# An antibody Fv against a helix-turn-helix protein

An arginine near the end of a helix is the landmark of this site on a gammaproteobacterial helix-turn-helix protein. Every structure here is computed, and every conclusion about binding is a prediction rather than a measurement.

Target: MTISIQKHDTVVAGLMQDILRQAQDRGWSQGELAERASVPDSSISRIKRTGRADLATLARLASAVGLRLTLVPDSDFTEKLTRGDLF

Starting Fv: VH: EVQLQESGAELMKPGASVKISCKATGYSITDNSIEWIKQRPGHSLEWIGEIDLEADEIYYNEKVKGKVTFTADASSNTAYMQLSSLTSEDSAVYYCARMEFAVLYWGQGTTLTVSS VL: DIELTQSPATLSVTPGDSVSLSCRASQSVSTYLHWYQQKSHESPRLLIKYASELESGIPSRFSGSGSGTDFTLSINSVETEDFGVYFCQQANRVVTTFGGGTKLDIK

In silico complex, binder last:
């Protein structure tokens, strides 16, 4: 169970880092990303502080940079290699 | 390159106040909270608290309530910690740090010596 | 507050030895447990994040393991540059706390 717990605790950080990279590629500030995602101004800084976010907030942030959160069937290689997927 | 640069060492007398600065380069202090940590020899490291300009929130550890005040100036990209009514127990190294997904990245520290 | 208890307080070794340092939490911190190295007159340096993720630029002789309440930092074949103080930090709560440290000394 410890390996599974480690993967779950870092999922938000990994997803948020990818979203922030996409926003940076577009030349957006962190505040501009929050505005485009229709999330509170404070959301991103608190996610960065805690490494935690609710799923709806992550989905809005992903959508703002043209990404969609989705589930794929678990396989030995697919889940470990896919960063934009949850489960 | 992300960096936190703190102000220089301070030698103070009991009862005085001091203000330590923490200037960020390579990112905006509105993008991450700034944490403050006290390191005193012979004691565990102690988290003093944090300021988050984006969230408009300040949190002080209960152990240091009334001792410290956090401020920041976004235009100079600098956070500040003021310590009041100094005693010898305030002699320590004070770090500012950036919290990035629950992990700390530290400034170089400011040594404060309070002696009579 | 979550207390972190590190053991041993001091560990004296010869370069080339392999060592393990313990950090135990008073309640579960999941994998929100990070390891830092601090040499004399320097700021802390991140080694391991989230119990087991090696930070970029840190030598692979460092590794971390554990979750919940029991955590271990391992150094395989200690080098002279590794002597210093090692401490753990939990960030599973808003009030982040630190272990008391383990001093790694040359024997």
């Amino acid at each position: 169970m410890t390996i599974s717990i480690q993967k779950h605790d870092t999922v938000v950080a990994g997803l948020m880092q990818d979203i922030l990279r996409q926003a940076q590629d577009r030349g957006w500030s962190q505040g501009e990303l929050a505005e485009r995602a229709s999330v509170p101004d404070s959301s991103i800084s608190r996610i960065k502080r805690t490494g935690r976010a609710d799923l709806a907030t992550l989905a809005r942030l992903a959508s703002a940079v043209g990404l969609r959160l989705t589930l794929v069937p678990d396989s030995d290689f697919t889940e470990k290699l896919t960063r934009g997927d949850l489960f | 390159e992300v960096q936190l640069q703190e102000s220089g060492a301070e030698l103070m007398k009991p009862g005085a106040s001091v203000k330590i600065s923490c200037k960020a380069t390579g990112y905006s202090i509105t993008d991450n909270s700034i944490e403050w940590i006290k390191q005193r020899p012979g004691h565990s490291l102690e988290w003093i608290g944090e300021i988050d300009l984006e969230a408009d929130e300040i949190y002080y550890n209960e152990k240091v309530k009334g001792k410290v005040t956090f401020t920041a100036d976004a235009s100079s990209n600098t956070a500040y910690m003021q310590l009041s009514s100094l005693t010898s127990e305030d002699s320590a190294v004070y770090y500012c740090a950036r919290m990035e997904f629950a992990v700390l990245y530290w400034g170089q520290g400011t040594t404060l010596t309070v002696s009579s | 507050d979550i207390e972190l208890t590190q053991s041993p307080a001091t560990l004296s070794v010869t370069p080339g030895d392999s060592v393990s340092l313990s950090c135990r939490a008073s309640q579960s911190v999941s994998t929100y447990l990070h390891w830092y190295q601090q040499k004399s007159h320097e700021s802390p340096r991140l080694l391991i994040k989230y119990a087991s993720e090696l930070e970029s630029g840190i030598p692979s002789r460092f590794s971390g393991s554990g979750s919940g309440t029991d955590f271990t930092l391992s150094i395989n074949s200690v080098e002279t540059e590794d002597f210093g103080v090692y401490f753990c930090q939990q960030a599973n709560r808003v009030v982040t706390t630190f272990g008391g440290g383990t001093k790694l000394d040359i024997k």

Numbering runs sequentially along each chain, not by an antibody scheme. The landmark, target R49, initially meets heavy-chain E35 and M99, while the light chain reaches target D9 and R52. Each mutant is made from, and compared with, the best design so far, called the baseline.

## 1. Light-chain S30L

Q: Does light-chain S30L make the Fv bind the target better?

A: No, predicted binding stays about the same. This CDR-L1 serine hydrogen-bonds to target D9, whereas leucine only grazes D9 and R52. That bond appears dispensable, and the baseline stands.

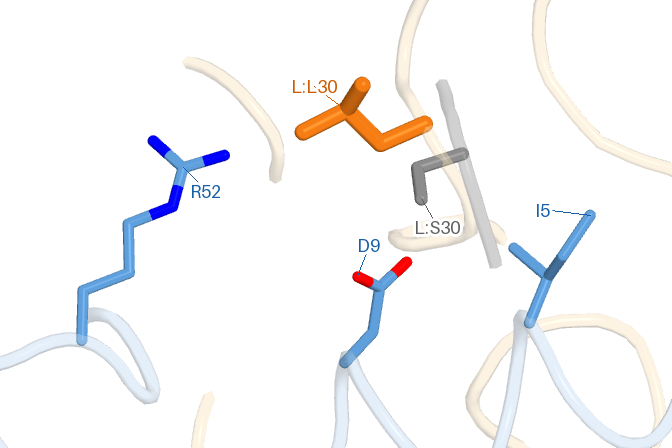
Light-chain S30L near target I5, D9 and R52, with the old side chain gray, the new one orange and target residues blue. Dashes in these pictures mark polar contacts in a single prediction; the text goes by what most predictions agree on, which may be fewer bonds.

## 2. Light-chain K49Q

Q: Does light-chain K49Q undermine what the baseline already does well?

A: No, it keeps pace in the prediction. Neither lysine nor glutamine at this framework position makes steady contact with the target. The swap is not kept.

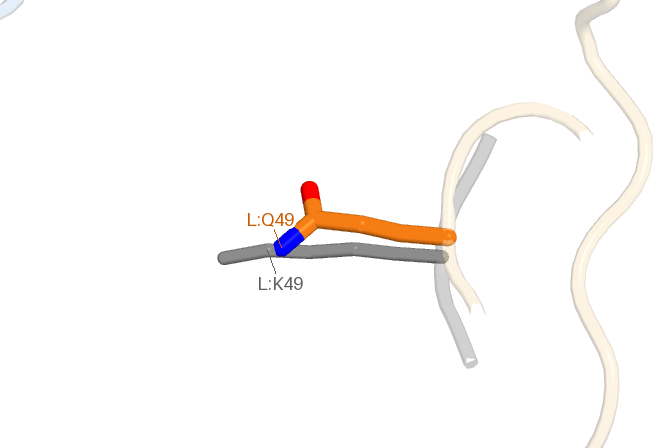
Light-chain K49Q, with no target residue close enough to draw.

## 3. Heavy-chain S33T/D52M, light-chain Y32R

Q: Does heavy-chain S33T/D52M with light-chain Y32R improve binding, or is it a liability?

A: It improves predicted binding and becomes the baseline. In CDR-H1, threonine packs against target R49, which serine only brushed. In CDR-H2, methionine trades aspartate's hydrogen bond to target S45 and salt bridge to R46 for packing against both.

In CDR-L1, arginine retains tyrosine's contacts with target D9, G51 and R52, adding a salt bridge to D9 and a hydrogen bond to the T50 backbone. These gains may offset the like charge of nearby R52, but no single swap can take the credit.

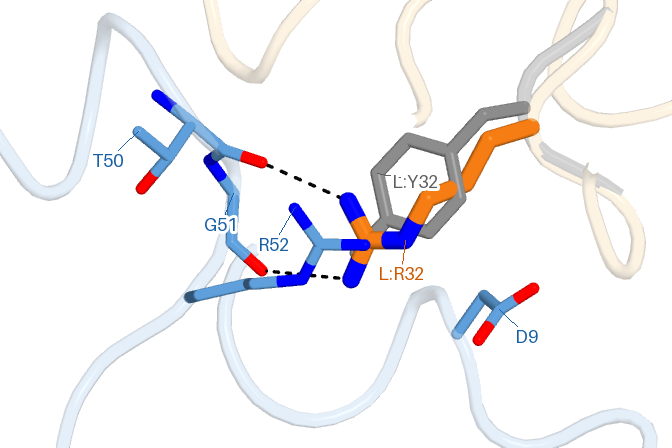
Light-chain Y32R with target D9, T50, G51 and R52.

## 4. Heavy-chain T30H/F101M

Q: Does heavy-chain T30H/F101M make the Fv bind better?

A: No, it is predicted to bind far worse and is dropped. The CDR-H3 phenylalanine lies against target A13, M16, Q17, I47, K48 and G51. Methionine retains only M16, Q17 and K48, and the pose changes. Histidine loses threonine's faint touch on target Q30 and S45. Losing the broad ring seems the likelier cause, though the swaps are not separated.

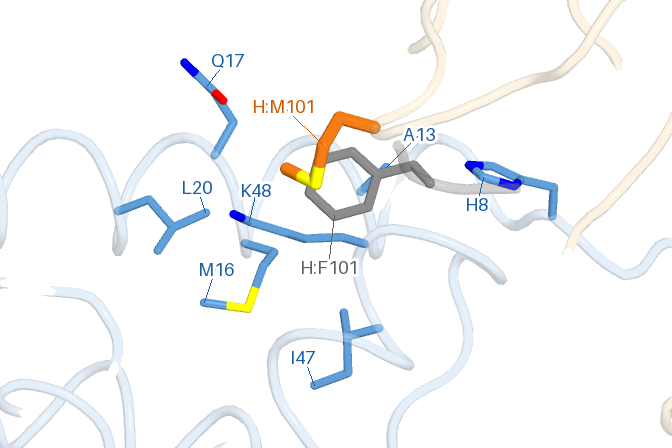
Heavy-chain F101M with target A13, M16, Q17, I47 and K48.

## 5. Heavy-chain F101R, light-chain S30G

Q: Does heavy-chain F101R with light-chain S30G undermine the baseline's strengths?

A: Yes, predicted binding falls sharply, so the baseline stays. No reliable pose emerges, leaving the new contacts unknown. Arginine plausibly suits phenylalanine's largely nonpolar patch poorly. Glycine removes the hydroxyl that bonded to target D9, a loss mutant 1 tolerated.

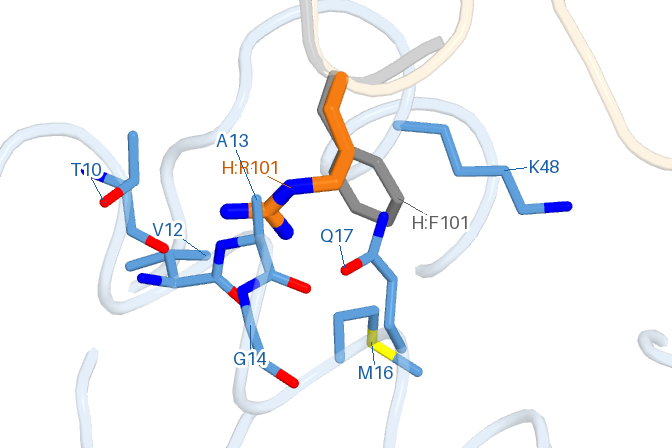
Heavy-chain F101R laid onto the baseline pose, near target A13, M16, Q17 and K48.

## 6. Heavy-chain E57Q, light-chain R32A

Q: Is heavy-chain E57Q with light-chain R32A an improvement or a liability?

A: It is a large predicted liability and is discarded. In CDR-H2, glutamine reduces a salt bridge with target R46 to a hydrogen bond. Alanine hardly reaches target D9, giving up arginine's salt bridge and its bonds to the T50 and G51 backbone. Either lost charge pair could matter.

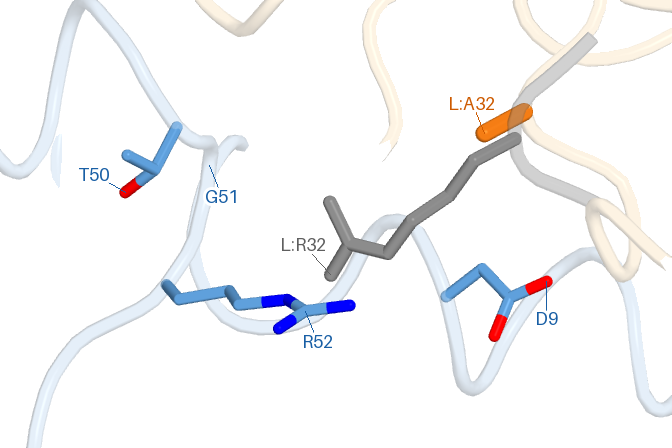
Light-chain R32A with target D9, T50, G51 and R52.

## 7. Heavy-chain M99Q

Q: Does heavy-chain M99Q make the Fv bind better?

A: No, modelled binding is far worse, and methionine stays. Both side chains pack against target R49 from CDR-H3, but with glutamine the pose shifts. Backbone hydrogen bonds disappear from heavy-chain D31 to target S45, heavy-chain A102 to K48, and light-chain V94 to R49. This lone swap suggests that a nonpolar neighbor helps seat R49 in a way a similarly sized amide cannot.

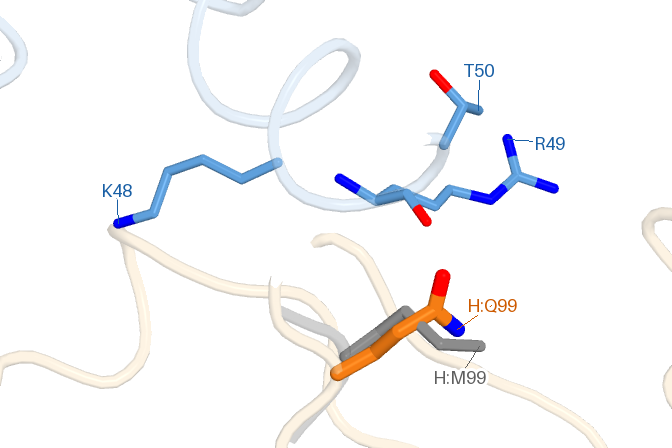
Heavy-chain M99Q with target K48, R49 and T50.

## 8. Heavy-chain E57L/F101L

Q: Does heavy-chain E57L/F101L undermine what the baseline does well?

A: Yes, it undermines predicted binding badly and is set aside. The complex cannot be placed with confidence. Leucine at 57 cannot form the salt bridge to target R46, and leucine at 101 is hydrophobic but lacks the flat ring that covered target M16 and I47. The blame cannot be divided.

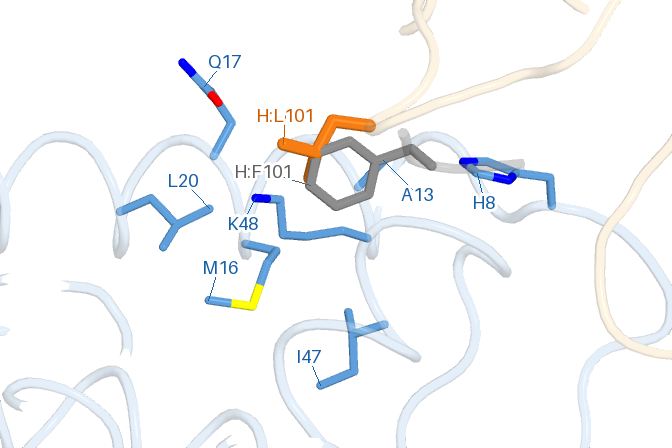
Heavy-chain F101L with target A13, M16, Q17, I47 and K48.

## 9. Heavy-chain E54S

Q: Does heavy-chain E54S improve binding, or is it a liability?

A: It improves computed binding and becomes the baseline. This CDR-H2 serine keeps glutamate's hydrogen bond to target S45 and its packing on S42. It loses a bond to the S42 backbone but now packs against D41. Removing a negative charge near that aspartate probably helps, even though heavy-chain D31 now sits close to it.

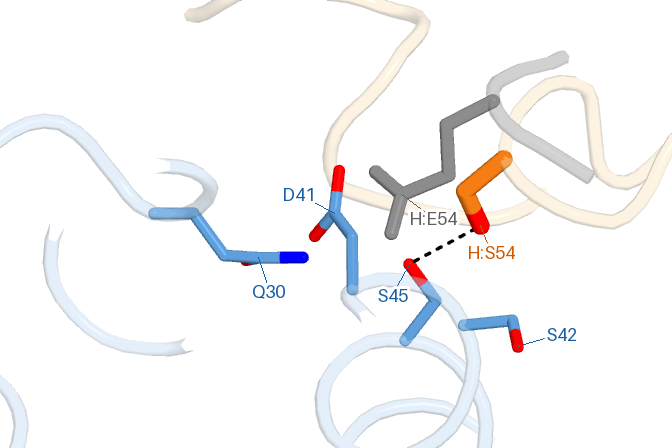
Heavy-chain E54S with target Q30, D41, S42 and S45.

## 10. Heavy-chain F101Y, light-chain N92F

Q: Does heavy-chain F101Y with light-chain N92F make the Fv bind better?

A: No, predicted binding stays about the same, and neither swap is kept. Tyrosine reproduces phenylalanine's contacts, suggesting that their shared ring is what counts. In CDR-L3, phenylalanine loses asparagine's side-chain hydrogen bond to target R52 but preserves the backbone one.

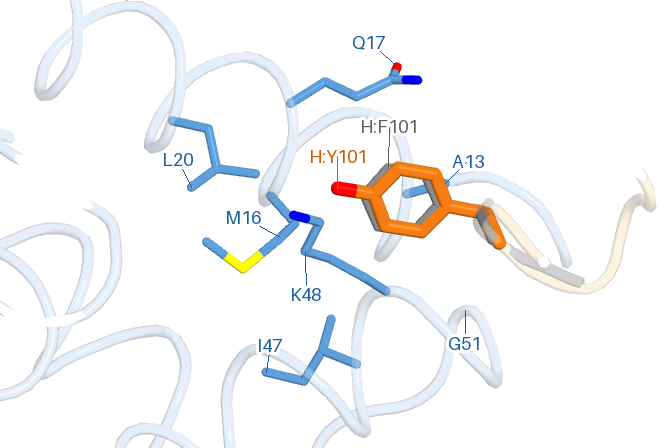
Heavy-chain F101Y with target A13, M16, Q17, I47, K48 and G51.

## 11. Heavy-chain T33S, light-chain R32F

Q: Does heavy-chain T33S with light-chain R32F undermine the baseline's strengths?

A: Yes, the predicted loss is large, and the baseline holds. Serine gives up threonine's packing on target R49. Phenylalanine leaves target D9 and R52 for V39 and P40, a different surface, and heavy-chain A102 loses its backbone bond to R49. The lost methyl group, arginine's lost polar bonds, or both may unsettle the pose.

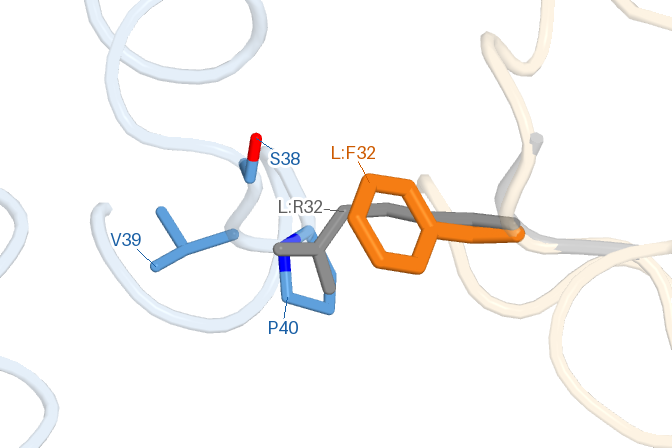
Light-chain R32F near target S38, V39 and P40, with the old binder laid onto the new pose.

## 12. Heavy-chain A102G, light-chain R32F

Q: Is heavy-chain A102G with light-chain R32F an improvement or a liability?

A: It is a severe liability in the prediction and goes no further. There is no trustworthy pose to read. Glycine might loosen CDR-H3 where alanine bonded backbone to backbone with target R49, while phenylalanine cannot supply arginine's bonds to the T50 and G51 backbone.

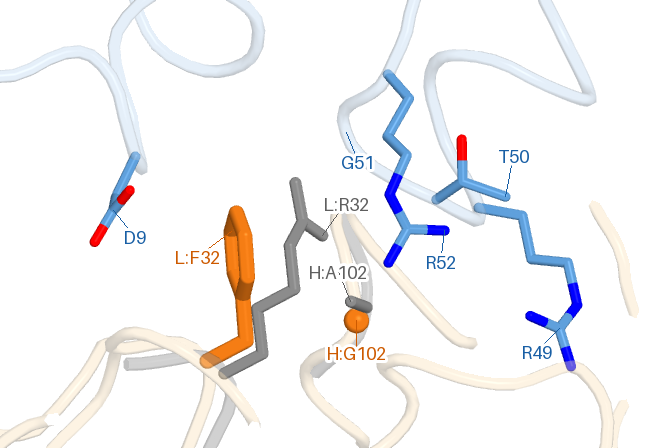
Light-chain R32F and heavy-chain A102G with target D9, R49, T50, G51 and R52.

## 13. Heavy-chain S54T, light-chain R32L/S52T

Q: Does heavy-chain S54T with light-chain R32L/S52T make the Fv bind better?

A: No, it is expected to bind far worse and is not kept. Threonine at 54 preserves serine's contacts with target D41, S42 and S45. Position 52, in CDR-L2, has no steady contact before or after. Leucine is the main suspect, since it only skims target D9 and loses arginine's hold on T50, G51 and R52.

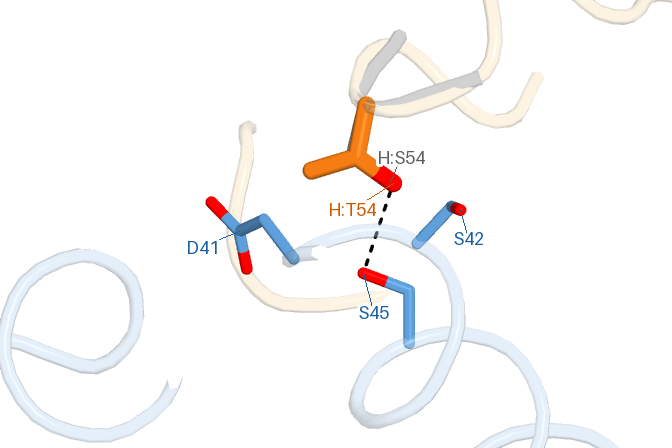
Heavy-chain S54T with target D41, S42 and S45.

## 14. Heavy-chain I58T, light-chain K49Q

Q: Does heavy-chain I58T with light-chain K49Q undermine what the baseline does well?

A: No, it builds on it, becoming the baseline with better predicted binding. The contacts do not explain why. Neither CDR-H2 position 58 nor framework position 49 steadily touches the target, and light-chain R32 even loses its bond to the target G51 backbone. K49Q alone was neutral on an earlier baseline, but I58T is never tested alone.

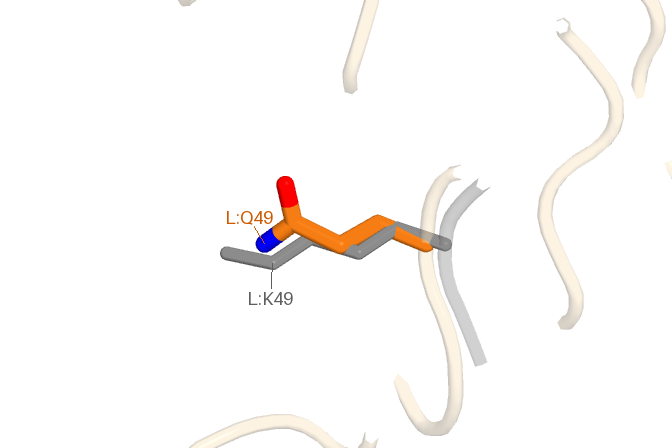
Light-chain K49Q, with no target residue within drawing range.

## 15. Heavy-chain N32Y/F101H

Q: Does heavy-chain N32Y/F101H improve binding, or is it a liability?

A: It is a major predicted liability, so the baseline remains. The mutant finds no dependable pose. Bulky tyrosine replaces a CDR-H1 asparagine that hydrogen-bonded to target K48. Histidine offers a smaller, more polar ring to the patch around target M16 and I47. Either could be responsible.

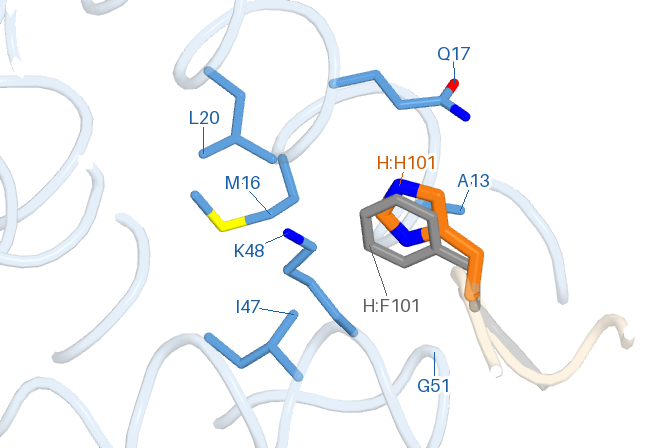
Heavy-chain F101H laid onto the baseline pose, near target A13, M16, I47 and K48.

## 16. Light-chain S30L

Q: Does light-chain S30L make the current baseline bind better?

A: No, computed binding stays about the same, and serine remains. Leucine packs against target D9 instead of hydrogen-bonding to it. Light-chain R32 loses its salt bridge to D9 but regains its bond to the G51 backbone, so that bridge alone seems not to be essential.

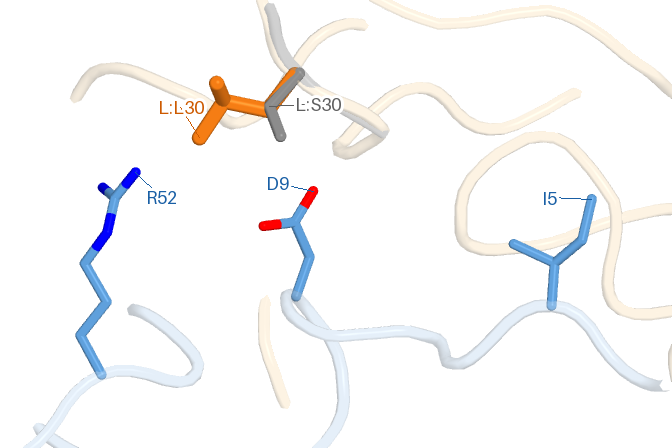
Light-chain S30L with target I5, D9 and R52.

## What this target wants

The best design is mutant 14, carrying heavy-chain S33T/D52M/E54S/I58T and light-chain Y32R/K49Q. It is predicted to bind far better than the starting Fv, with a confidently modelled interface.

Final Fv: VH: EVQLQESGAELMKPGASVKISCKATGYSITDNTIEWIKQRPGHSLEWIGEIMLSADETYYNEKVKGKVTFTADASSNTAYMQLSSLTSEDSAVYYCARMEFAVLYWGQGTTLTVSS VL: DIELTQSPATLSVTPGDSVSLSCRASQSVSTRLHWYQQKSHESPRLLIQYASELESGIPSRFSGSGSGTDFTLSINSVETEDFGVYFCQQANRVVTTFGGGTKLDIK

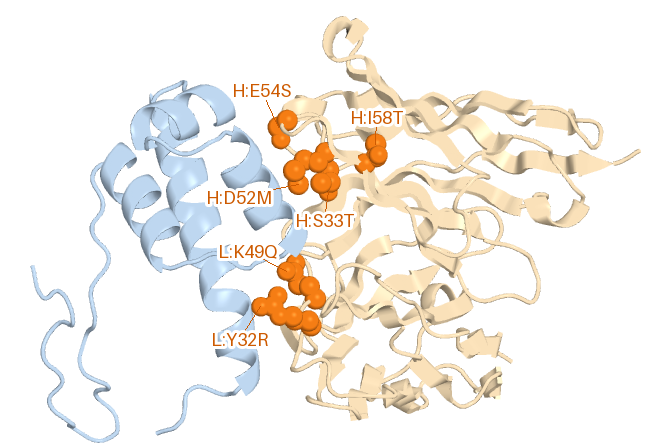
The final complex, with the target pale blue, the binder pale orange and side chains that differ from the start as orange spheres.

The predictions favor enclosing target R49 with packing from heavy-chain T33 and M99 and salt bridges from heavy-chain E35 and E50. They favor phenylalanine or tyrosine at heavy-chain 101, against target M16 and I47. They also favor arginine at light-chain 32, reaching target D9 and the T50 backbone. Around target S45 and R46, the preferred heavy-chain set is a packing methionine at 52, a small neutral serine at 54 and an acid at 57. Light-chain 30 and 92 appear tolerant.

The clearest things to avoid are glutamine at heavy-chain 99 and, less strongly, glutamate at heavy-chain 54, both isolated by single swaps. The predictions also disfavor losing the six-membered ring at heavy-chain 101, removing the charge at heavy-chain 57, or placing a nonpolar residue at light-chain 32, although that evidence comes entirely from combined swaps.